How a nanobody engages the post-SET domain-containing protein of Actinomycetota

The surface at issue is a shallow patch where one face of a helix meets a strand and a polar loop. It belongs to the post-SET domain-containing protein from Actinomycetota, and the binder covering it is a nanobody. Structures and binding effects alike are a prediction model's reasonable guesses, not measurements.

Target sequence: MGTREERIGKNEALFREVNERIREITTYDEDAEFLCECGDATCTEAIHMTLGEYEGLRADPTHFAVIAGHELPDVEQVILQNDRFAVVEKGIGDATKVALETDPRS

Starting nanobody sequence: QVQLQESGGGLVQAGGSLRLSCAASGNTSGLNRNGWYRQAPGKEREFVAGIADDETRYADSVKGRFTISRDNAKNTVYLQMNSLKPEDTAVYYCAAIDSETPLFYWGQGTQVTVSS

Backbone model:
Amino acid sequence: MGTREERIGKNEALFREVNERIREITTYDEDAEFLCECGDATCTEAIHMTLGEYEGLRADPTHFAVIAGHELPDVEQVILQNDRFAVVEKGIGDATKVALETDPRS
Amino acid sequence: QVQLQESGGGLVQAGGSLRLSCAASGNTSGLNRNGWYRQAPGKEREFVAGIADDETRYADSVKGRFTISRDNAKNTVYLQMNSLKPEDTAVYYCAAIDSETPLFYWGQGTQVTVSS
Repeated sequence: MGTREERIGKNEALFREVNERIREITTYDEDAEFLCECGDATCTEAIHMTLGEYEGLRADPTHFAVIAGHELPDVEQVILQNDRFAVVEKGIGDATKVALETDPRS
Repeated sequence: QVQLQESGGGLVQAGGSLRLSCAASGNTSGLNRNGWYRQAPGKEREFVAGIADDETRYADSVKGRFTISRDNAKNTVYLQMNSLKPEDTAVYYCAAIDSETPLFYWGQGTQVTVSS
């Protein structure tokens, strides 16, 4: 088993990869249901995002979208929140390293 | 390809119990995260329960009443629903993540109706 931060980063990266596949199959709709990208392996909750919101999210590999309240304040900070989701930015640590190394857009 | 099929839904009196099943077929070797959702008429689909390995998570509205479990030999996930209330009336969907592809799969849904 990896450390807690490595496990968090791997879970977040997995959810991000699933969301990339959702993005790929979402044709010309303005909205889609994406997975919450938090570090909880048991979370399969969905968030409603426009494609523009999702593409903006992917511009920074340290940014993830989560259900409000699913953020982990010791490894990330909320930088944006609306009535459907929060965007977190990873701090410094192993979870951030995983986020950068697994960037699906690099 | 993976297919998920729910079963076990139906009509039940308030206070009763029901067990939903979600059978997975196809290439199931990477399925290691499962969940249940529900959608009541006129509402958005909401999370009910999730399971990954031995860890489980529940929505606050069902904690203590619902139990998610997984039988790996049968590739089947269950949702045991006890102390049912009319507000539990919804179409219930199972979901799974295949961590190897990676893909997210939905079932077709099963109706649960709780009469008062």

Numbers run sequentially along each chain, so the nanobody's do not follow an antibody numbering scheme. On the target, the helix offers Asn11, Leu14, Phe15, Glu17 and Arg21, the strand offers Leu35, and the loops offer Ala41, Thr42, Thr44, Glu45 and His70. In the starting model, the binder's CDR1 residue Arg33 hydrogen-bonds to Asn11 and lies against Leu14 and Ala41. Its CDR3 covers the helix, with Ile97 on Phe15 and Leu35. Its Arg57, in CDR2, forms a salt bridge with Glu45, while Glu55 sits uncomfortably near the target's Asp40, a like charge.

1. The binder bearing R33Y + E55Y + I97G is predicted to underperform the running best, here the starting design, by a plain margin. Arg33 and Ile97 supply the contacts just described, and the new side chains have no settled pose. Glycine has no side chain with which to cover Phe15 and Leu35, a likely cost, though the three replacements cannot be separated. The starting design stays.

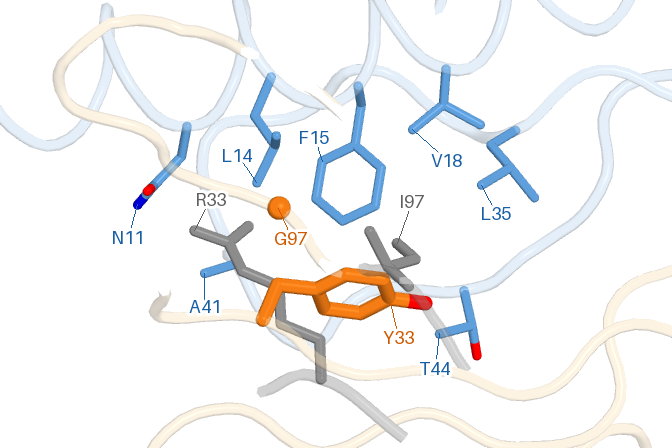
R33Y and I97G near the target's Leu14, Phe15, Leu35 and Ala41, with the old side chain gray, the new one orange and the target's residues blue. Here and below, any dashes link polar atoms that lie close in one sampled model; the text follows the consensus of the predictions, so the two can differ.

2. Summary line: F104L and predicted binding to the target. Direction: downward, plainly. Phe104, in CDR3, rests on the target's Leu35 in the running best. Leucine is also greasy but smaller and not aromatic, so it may cover less of that residue in this version of the loop. Its modelled position is uncertain, and the replacement is not kept.

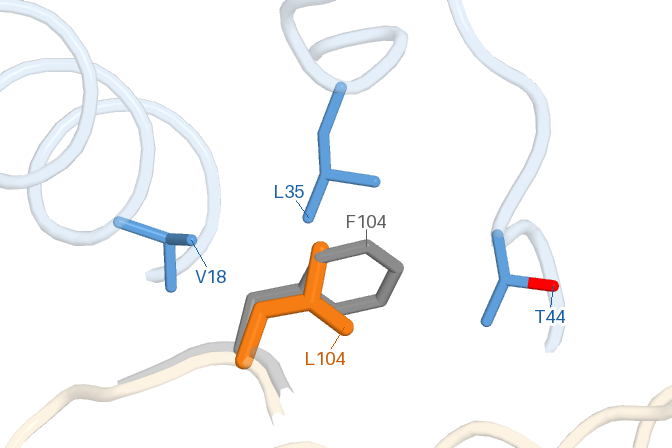
F104L near the target's Val18, Leu35 and Thr44.

3. Introduced into this binder, R33V + T56L + F104N is predicted to be a plain setback for binding. Valine cannot form Arg33's hydrogen bond to the target's Asn11, and asparagine puts a polar group where Phe104 met Leu35. Either could contribute. Thr56, in CDR2, only grazes the target's Thr42 beforehand. None of the new contacts can be read with confidence, and the starting design remains in place.

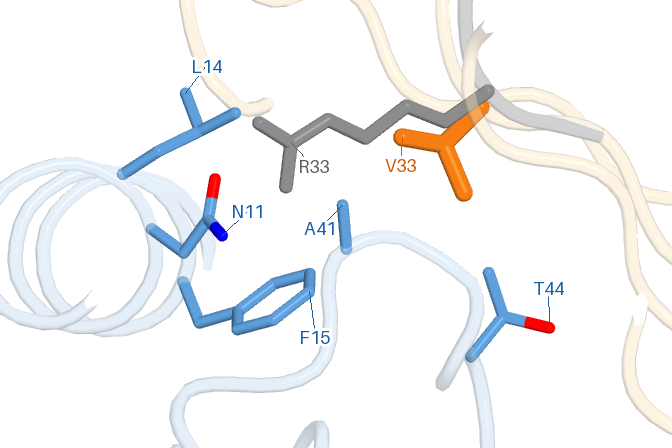
R33V, laid onto the earlier design's pose, near the target's Asn11, Leu14 and Ala41.

4. Should R33H be adopted, the target will, by prediction, be held more weakly, again by a plain margin. This replacement tests position 33 alone. Histidine is polar but shorter than arginine, and the model gives no dependable contact to replace those with Asn11, Leu14 and Ala41. Losing them without compensation is the probable cost. Arg33 stays.

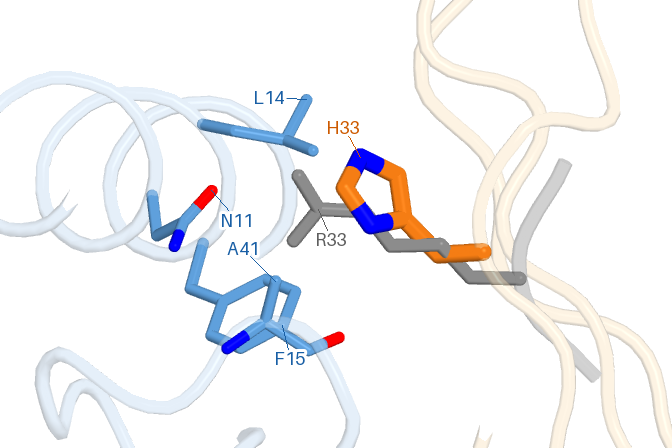
R33H near the target's Asn11, Leu14, Phe15 and Ala41.

5. The N32F mutant should, on the model's estimate, bind the target less avidly than the running best, and plainly so. Asn32, next to Arg33 in CDR1, has no steady contact with the target. Phenylalanine brings a large greasy ring, but no reliable placement for it emerges. With Arg33 already lying on Leu14 and Ala41, the ring may lack a greasy surface of its own. Asn32 is retained.

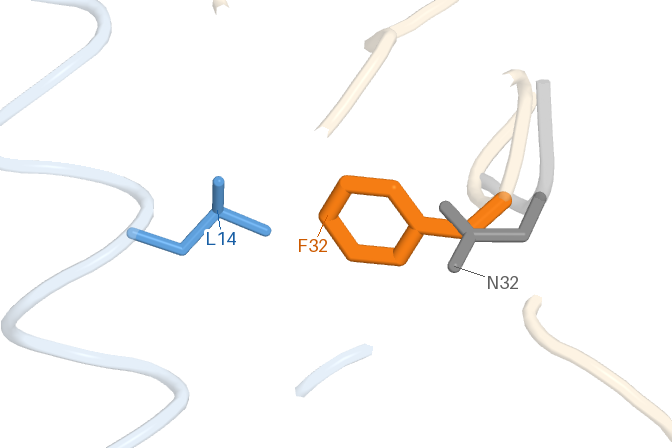
N32F, laid onto the earlier design's pose, near the target's Leu14.

6. The binder bearing S99A + P102L + F104L is predicted to underperform the running best plainly. All three sites are in CDR3: Ser99 touches the target's Leu14, Pro102 touches Leu14 and Glu17, and Phe104 touches Leu35. F104L was unfavorable alone in round 2, so it may contribute here, but the shares of the other two are unknown. The new loop's contacts are unclear, and the set is dropped.

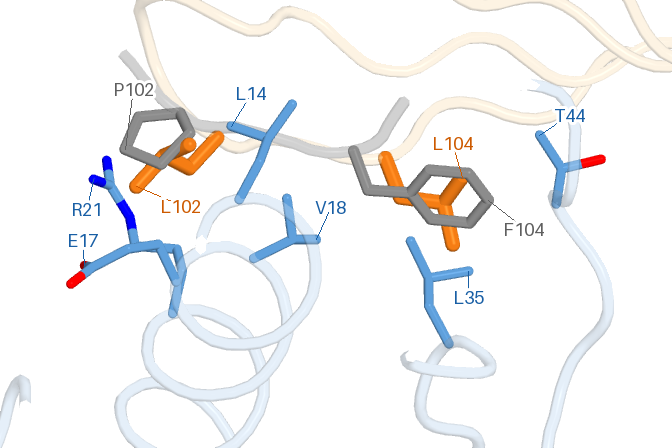
P102L and F104L near the target's Leu14, Glu17, Val18 and Leu35.

7. Summary line: S99A and predicted binding to the target. Direction: downward, by a plain step. The replacement removes only a hydroxyl from the CDR3 residue that lies against the target's Leu14. Alanine should tolerate a greasy neighbor, so the contacts do not explain the loss, and the variant's own pose is unsettled. Ser99 stays for now.

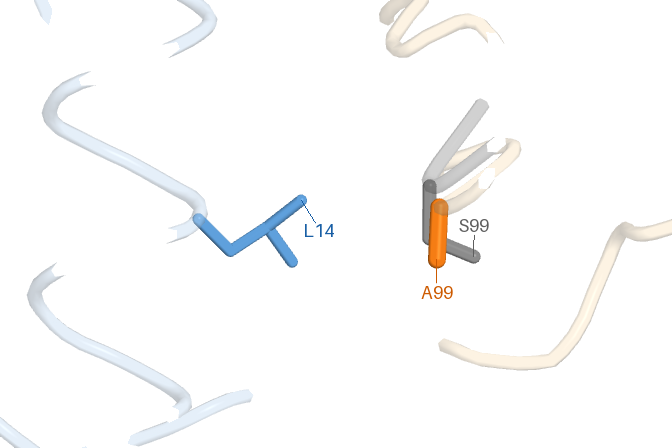
S99A near the target's Leu14.

8. Introduced into this binder, N32F + R33N + P102A is predicted to be a large improvement for binding, and it becomes the running best. Phe32 now lies on the target's Leu14 and Ala41, the two residues Arg33 used to cover, while the side chain of Asn33 hydrogen-bonds to the backbone of Ala41. Ala102 rests on Glu17 and Val18, and Ile97 adds Leu14. The backbone hydrogen bond from Thr101 to Arg21 is lost. A plausible reading is that the shorter Asn33 leaves the greasy surface to Phe32, which did not help beside Arg33 in round 5. The three arrived together, so none earns the credit alone.

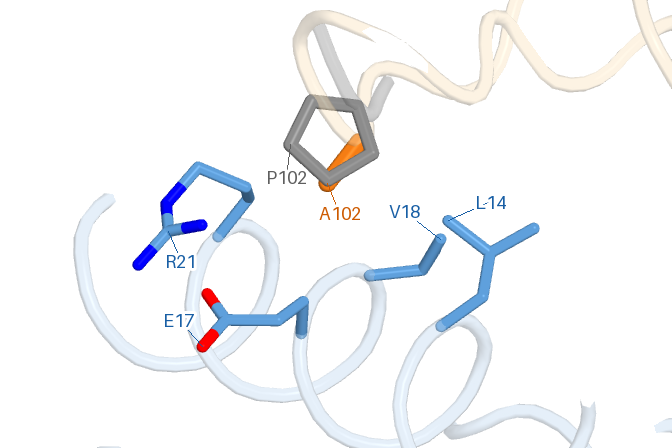
P102A near the target's Leu14, Glu17, Val18 and Arg21.

9. Should N34T be adopted, the target will, by prediction, be held about equally tightly. Residue 34, in CDR1, has no steady contact with the target as either asparagine or threonine. Swapping one modest polar side chain for another away from the surface would be expected to matter little. The replacement is not carried forward.

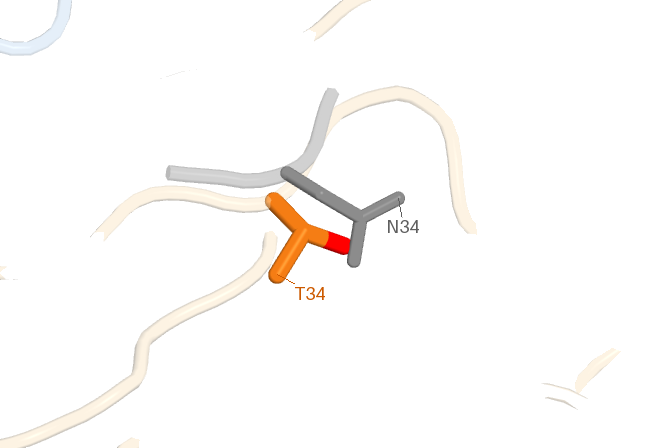
N34T, with no target residue close enough to be drawn.

10. The S99A + E100T + F104L mutant should, by prediction, bind the target more avidly than the running best, by a plain margin, and it takes over that role. Ala99 keeps the contact with Leu14, residue 100 touches nothing steadily before or after, and Leu104 makes only slight contact with Val18 and Leu35. These contacts do not explain the gain. S99A and F104L each lost alone in the original loop, so the surroundings or the combination may matter.

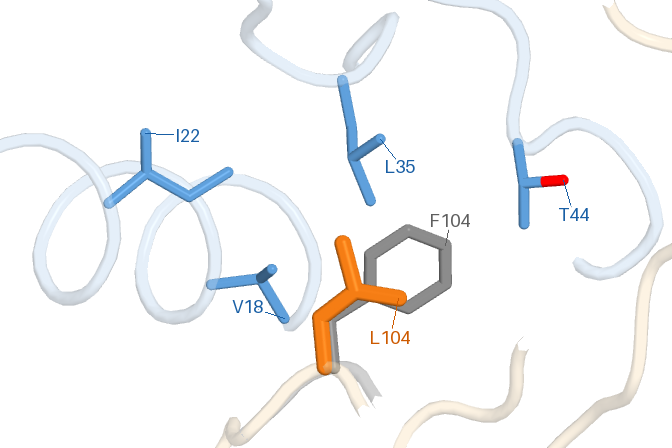
F104L near the target's Val18, Ile22, Leu35 and Thr44.

11. The binder bearing A52P is predicted to underperform the running best by a large margin. Ala52, in CDR2, nestles against the target's Ala41 and Thr42. Proline is bulkier and more rigid, and probably fits poorly in so close a space, though its modelled pose is too uncertain to show how. Ala52 stays.

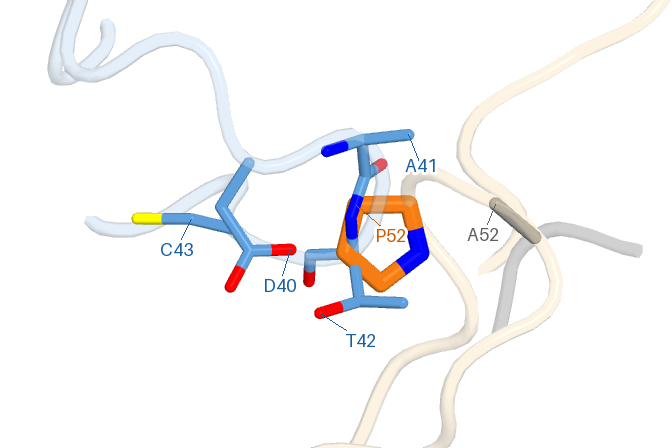
A52P, laid onto the earlier design's pose, near the target's Ala41 and Thr42.

12. Summary line: L31I and predicted binding to the target. Direction: upward, plainly, so Ile31 joins the running best. Residue 31, in CDR1, has no steady contact with the target before or after. The differences appear elsewhere: neighboring Phe32 also reaches Phe15, and the framework's Arg45 forms a salt bridge with the target's Glu33. The effect is presumably indirect, but how so small a change in shape produces it is unclear.

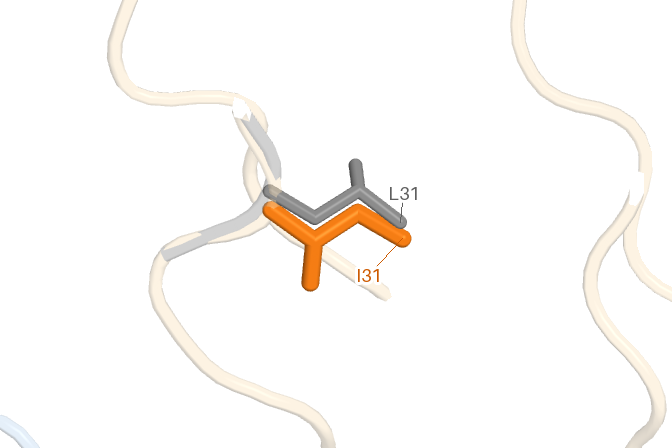
L31I, with no target residue close enough to be drawn.

13. Introduced into this binder, I97L is predicted to be a large setback for binding. Ile97 sits in CDR3 against the target's Phe15 and Leu35. Leucine is equally greasy and the same size, so the likely difference is shape: its branch lies farther along the side chain. No dependable pose shows where it goes. Ile97 is kept.

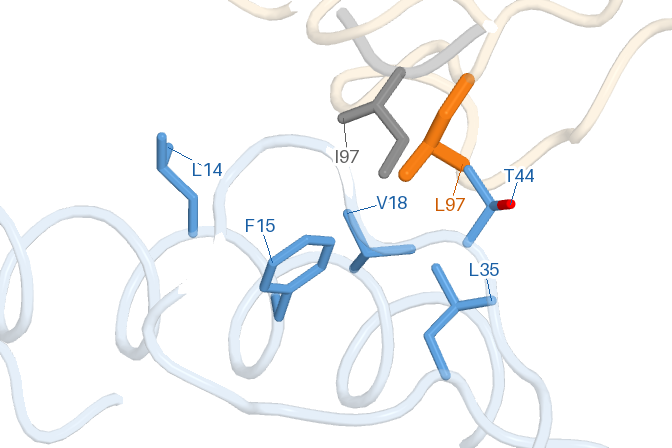
I97L near the target's Leu14, Phe15 and Leu35.

14. Should A99S + T100E + L103I be adopted, the target will, by prediction, be held about equally tightly. The first two restore the starting residues. Ser99 still meets Leu14 and Ile103 still meets Arg21, as Leu103 did. Ile97 gains Leu14, but the framework's Glu44 comes near the target's Glu33, a like charge. Similar contacts fit a similar result, though opposing effects could be hidden within the set. The running best is unchanged.

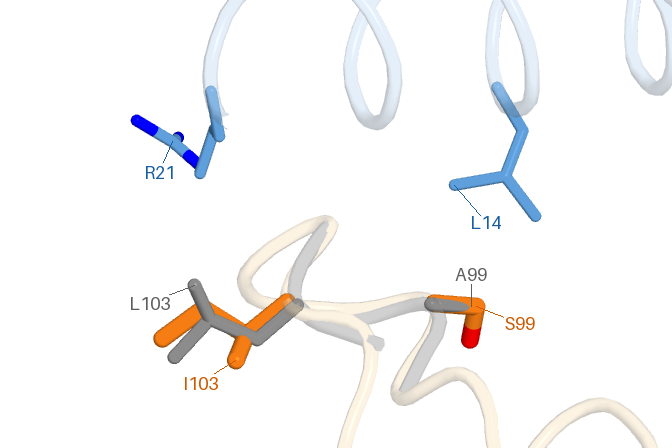
A99S and L103I near the target's Leu14 and Arg21.

15. The N33W + A52I + A102Y mutant should, on the model's estimate, bind the target far less avidly than the running best. Each replacement puts a larger side chain into a close contact: Asn33 at the backbone of Ala41, Ala52 at Ala41 and Thr42, and Ala102 at Glu17 and Val18. Crowding is the likely problem, but the new poses are unreliable and the shares cannot be divided. All three original residues stay.

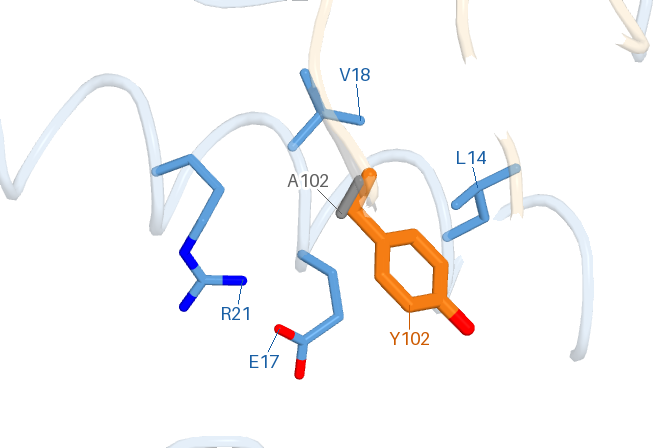
A102Y, laid onto the earlier design's pose, near the target's Leu14, Glu17, Val18 and Arg21.

16. The binder bearing N33K + G50A + L104T is predicted to underperform the running best by a large margin. Lysine replaces the compact Asn33 with a long, charged chain, which may sacrifice the hydrogen bond to Ala41's backbone. Gly50 only brushes Thr42, and Leu104 only brushes Val18 and Leu35. With no settled arrangement and three simultaneous replacements, the cause remains open. None is adopted.

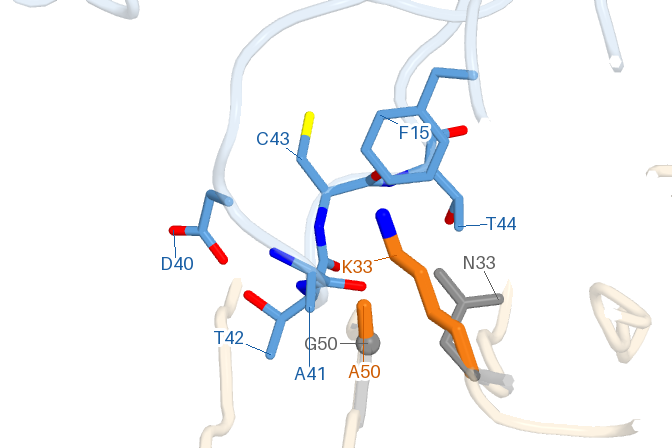
N33K and G50A, laid onto the earlier design's pose, near the target's Ala41, Thr42 and Thr44.

17. Summary line: E55H + I97F + T101D and predicted binding to the target. Direction: downward, by a large margin. Removing Glu55 relieves the like charge near Asp40, and Asp101 would place a negative charge near the target's Arg21, yet neither rescues the set. Phenylalanine is larger than Ile97 and may not fit between Phe15 and Leu35. That is an inference, since the pose is uncertain. The running best stands.

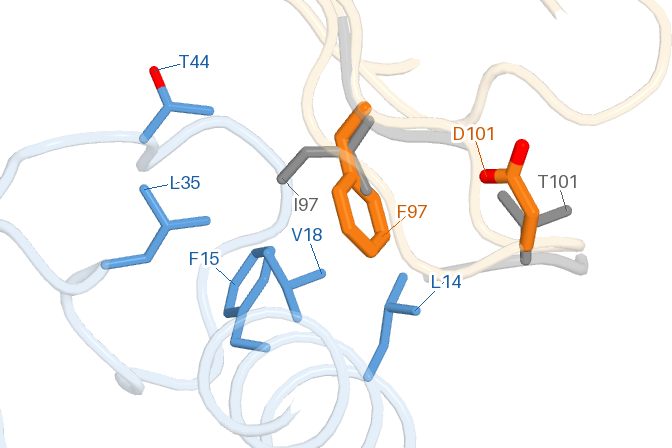
I97F and T101D, laid onto the earlier design's pose, near the target's Leu14, Phe15, Val18 and Leu35.

18. Introduced into this binder, G35P + G50A + T101S is predicted to be a large setback for binding. Pro35 gains contact with the target's Thr44, while residues 50 and 101 touch much what they did before. Meanwhile Phe32 loses Ala41, Tyr37 loses its packing against Thr44, and Ile97 loses Leu35. The bulkier proline may disturb its neighbors, but the set does not isolate it. The running best is retained.

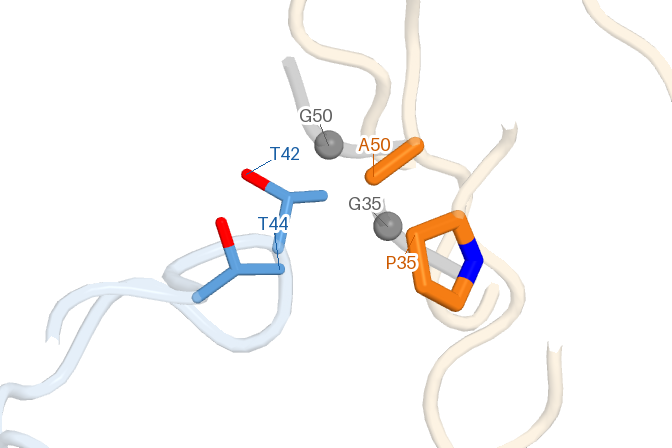
G35P and G50A near the target's Thr42 and Thr44.

The best design overall is therefore the one from round 12, carrying L31I + N32F + R33N + S99A + E100T + P102A + F104L. It is predicted to bind far better than the start, through an interface modelled with moderate confidence.

Final nanobody sequence: QVQLQESGGGLVQAGGSLRLSCAASGNTSGIFNNGWYRQAPGKEREFVAGIADDETRYADSVKGRFTISRDNAKNTVYLQMNSLKPEDTAVYYCAAIDATTALLYWGQGTQVTVSS

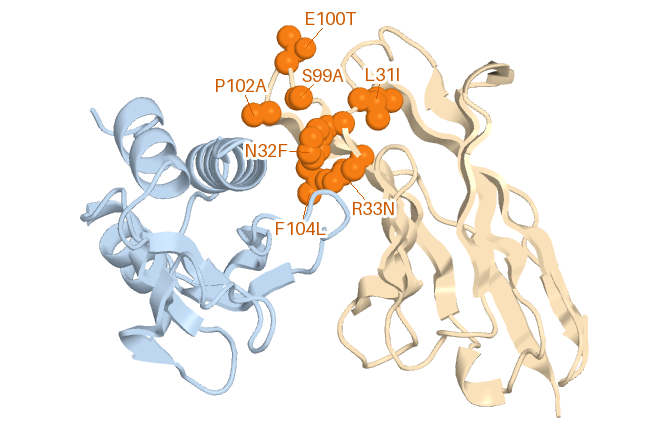
The whole final complex, target pale blue and binder pale orange, with the side chains that differ from the start as orange spheres.

What this target wants, as far as the predictions favor anything, is a greasy CDR3 anchor, a greasy CDR1 ring and compact residues beside the loop. Position 97 calls for isoleucine: leucine alone is a large loss, and glycine and phenylalanine appear only in losing sets. At position 32, phenylalanine suits Leu14, Phe15 and Ala41, but only in company with other changes. Position 33 favors a small polar asparagine at Ala41's backbone once Phe32 is present; tyrosine, valine, histidine, tryptophan and lysine all appear in losing designs. Position 52 should stay small, with proline clearly unfavorable and isoleucine suspect. Alanine at 102 accompanies the largest gain, while leucine and tyrosine there occur only in losing sets.

Around this core, Arg57 pairs with Asp40 and Arg45 with Glu33 in the final model, so positive charge suits the acidic loop and strand. Neither arginine was varied, nor were Tyr37 at Thr44 and Phe47 at Glu45, so their importance is inferred from contacts alone. Glu55 remains near Asp40, and whether replacing it would help is unresolved. Positions 99, 100 and 104 depend on context and merit testing together. The predictions advise against bulk at position 52 and against altering Ile97.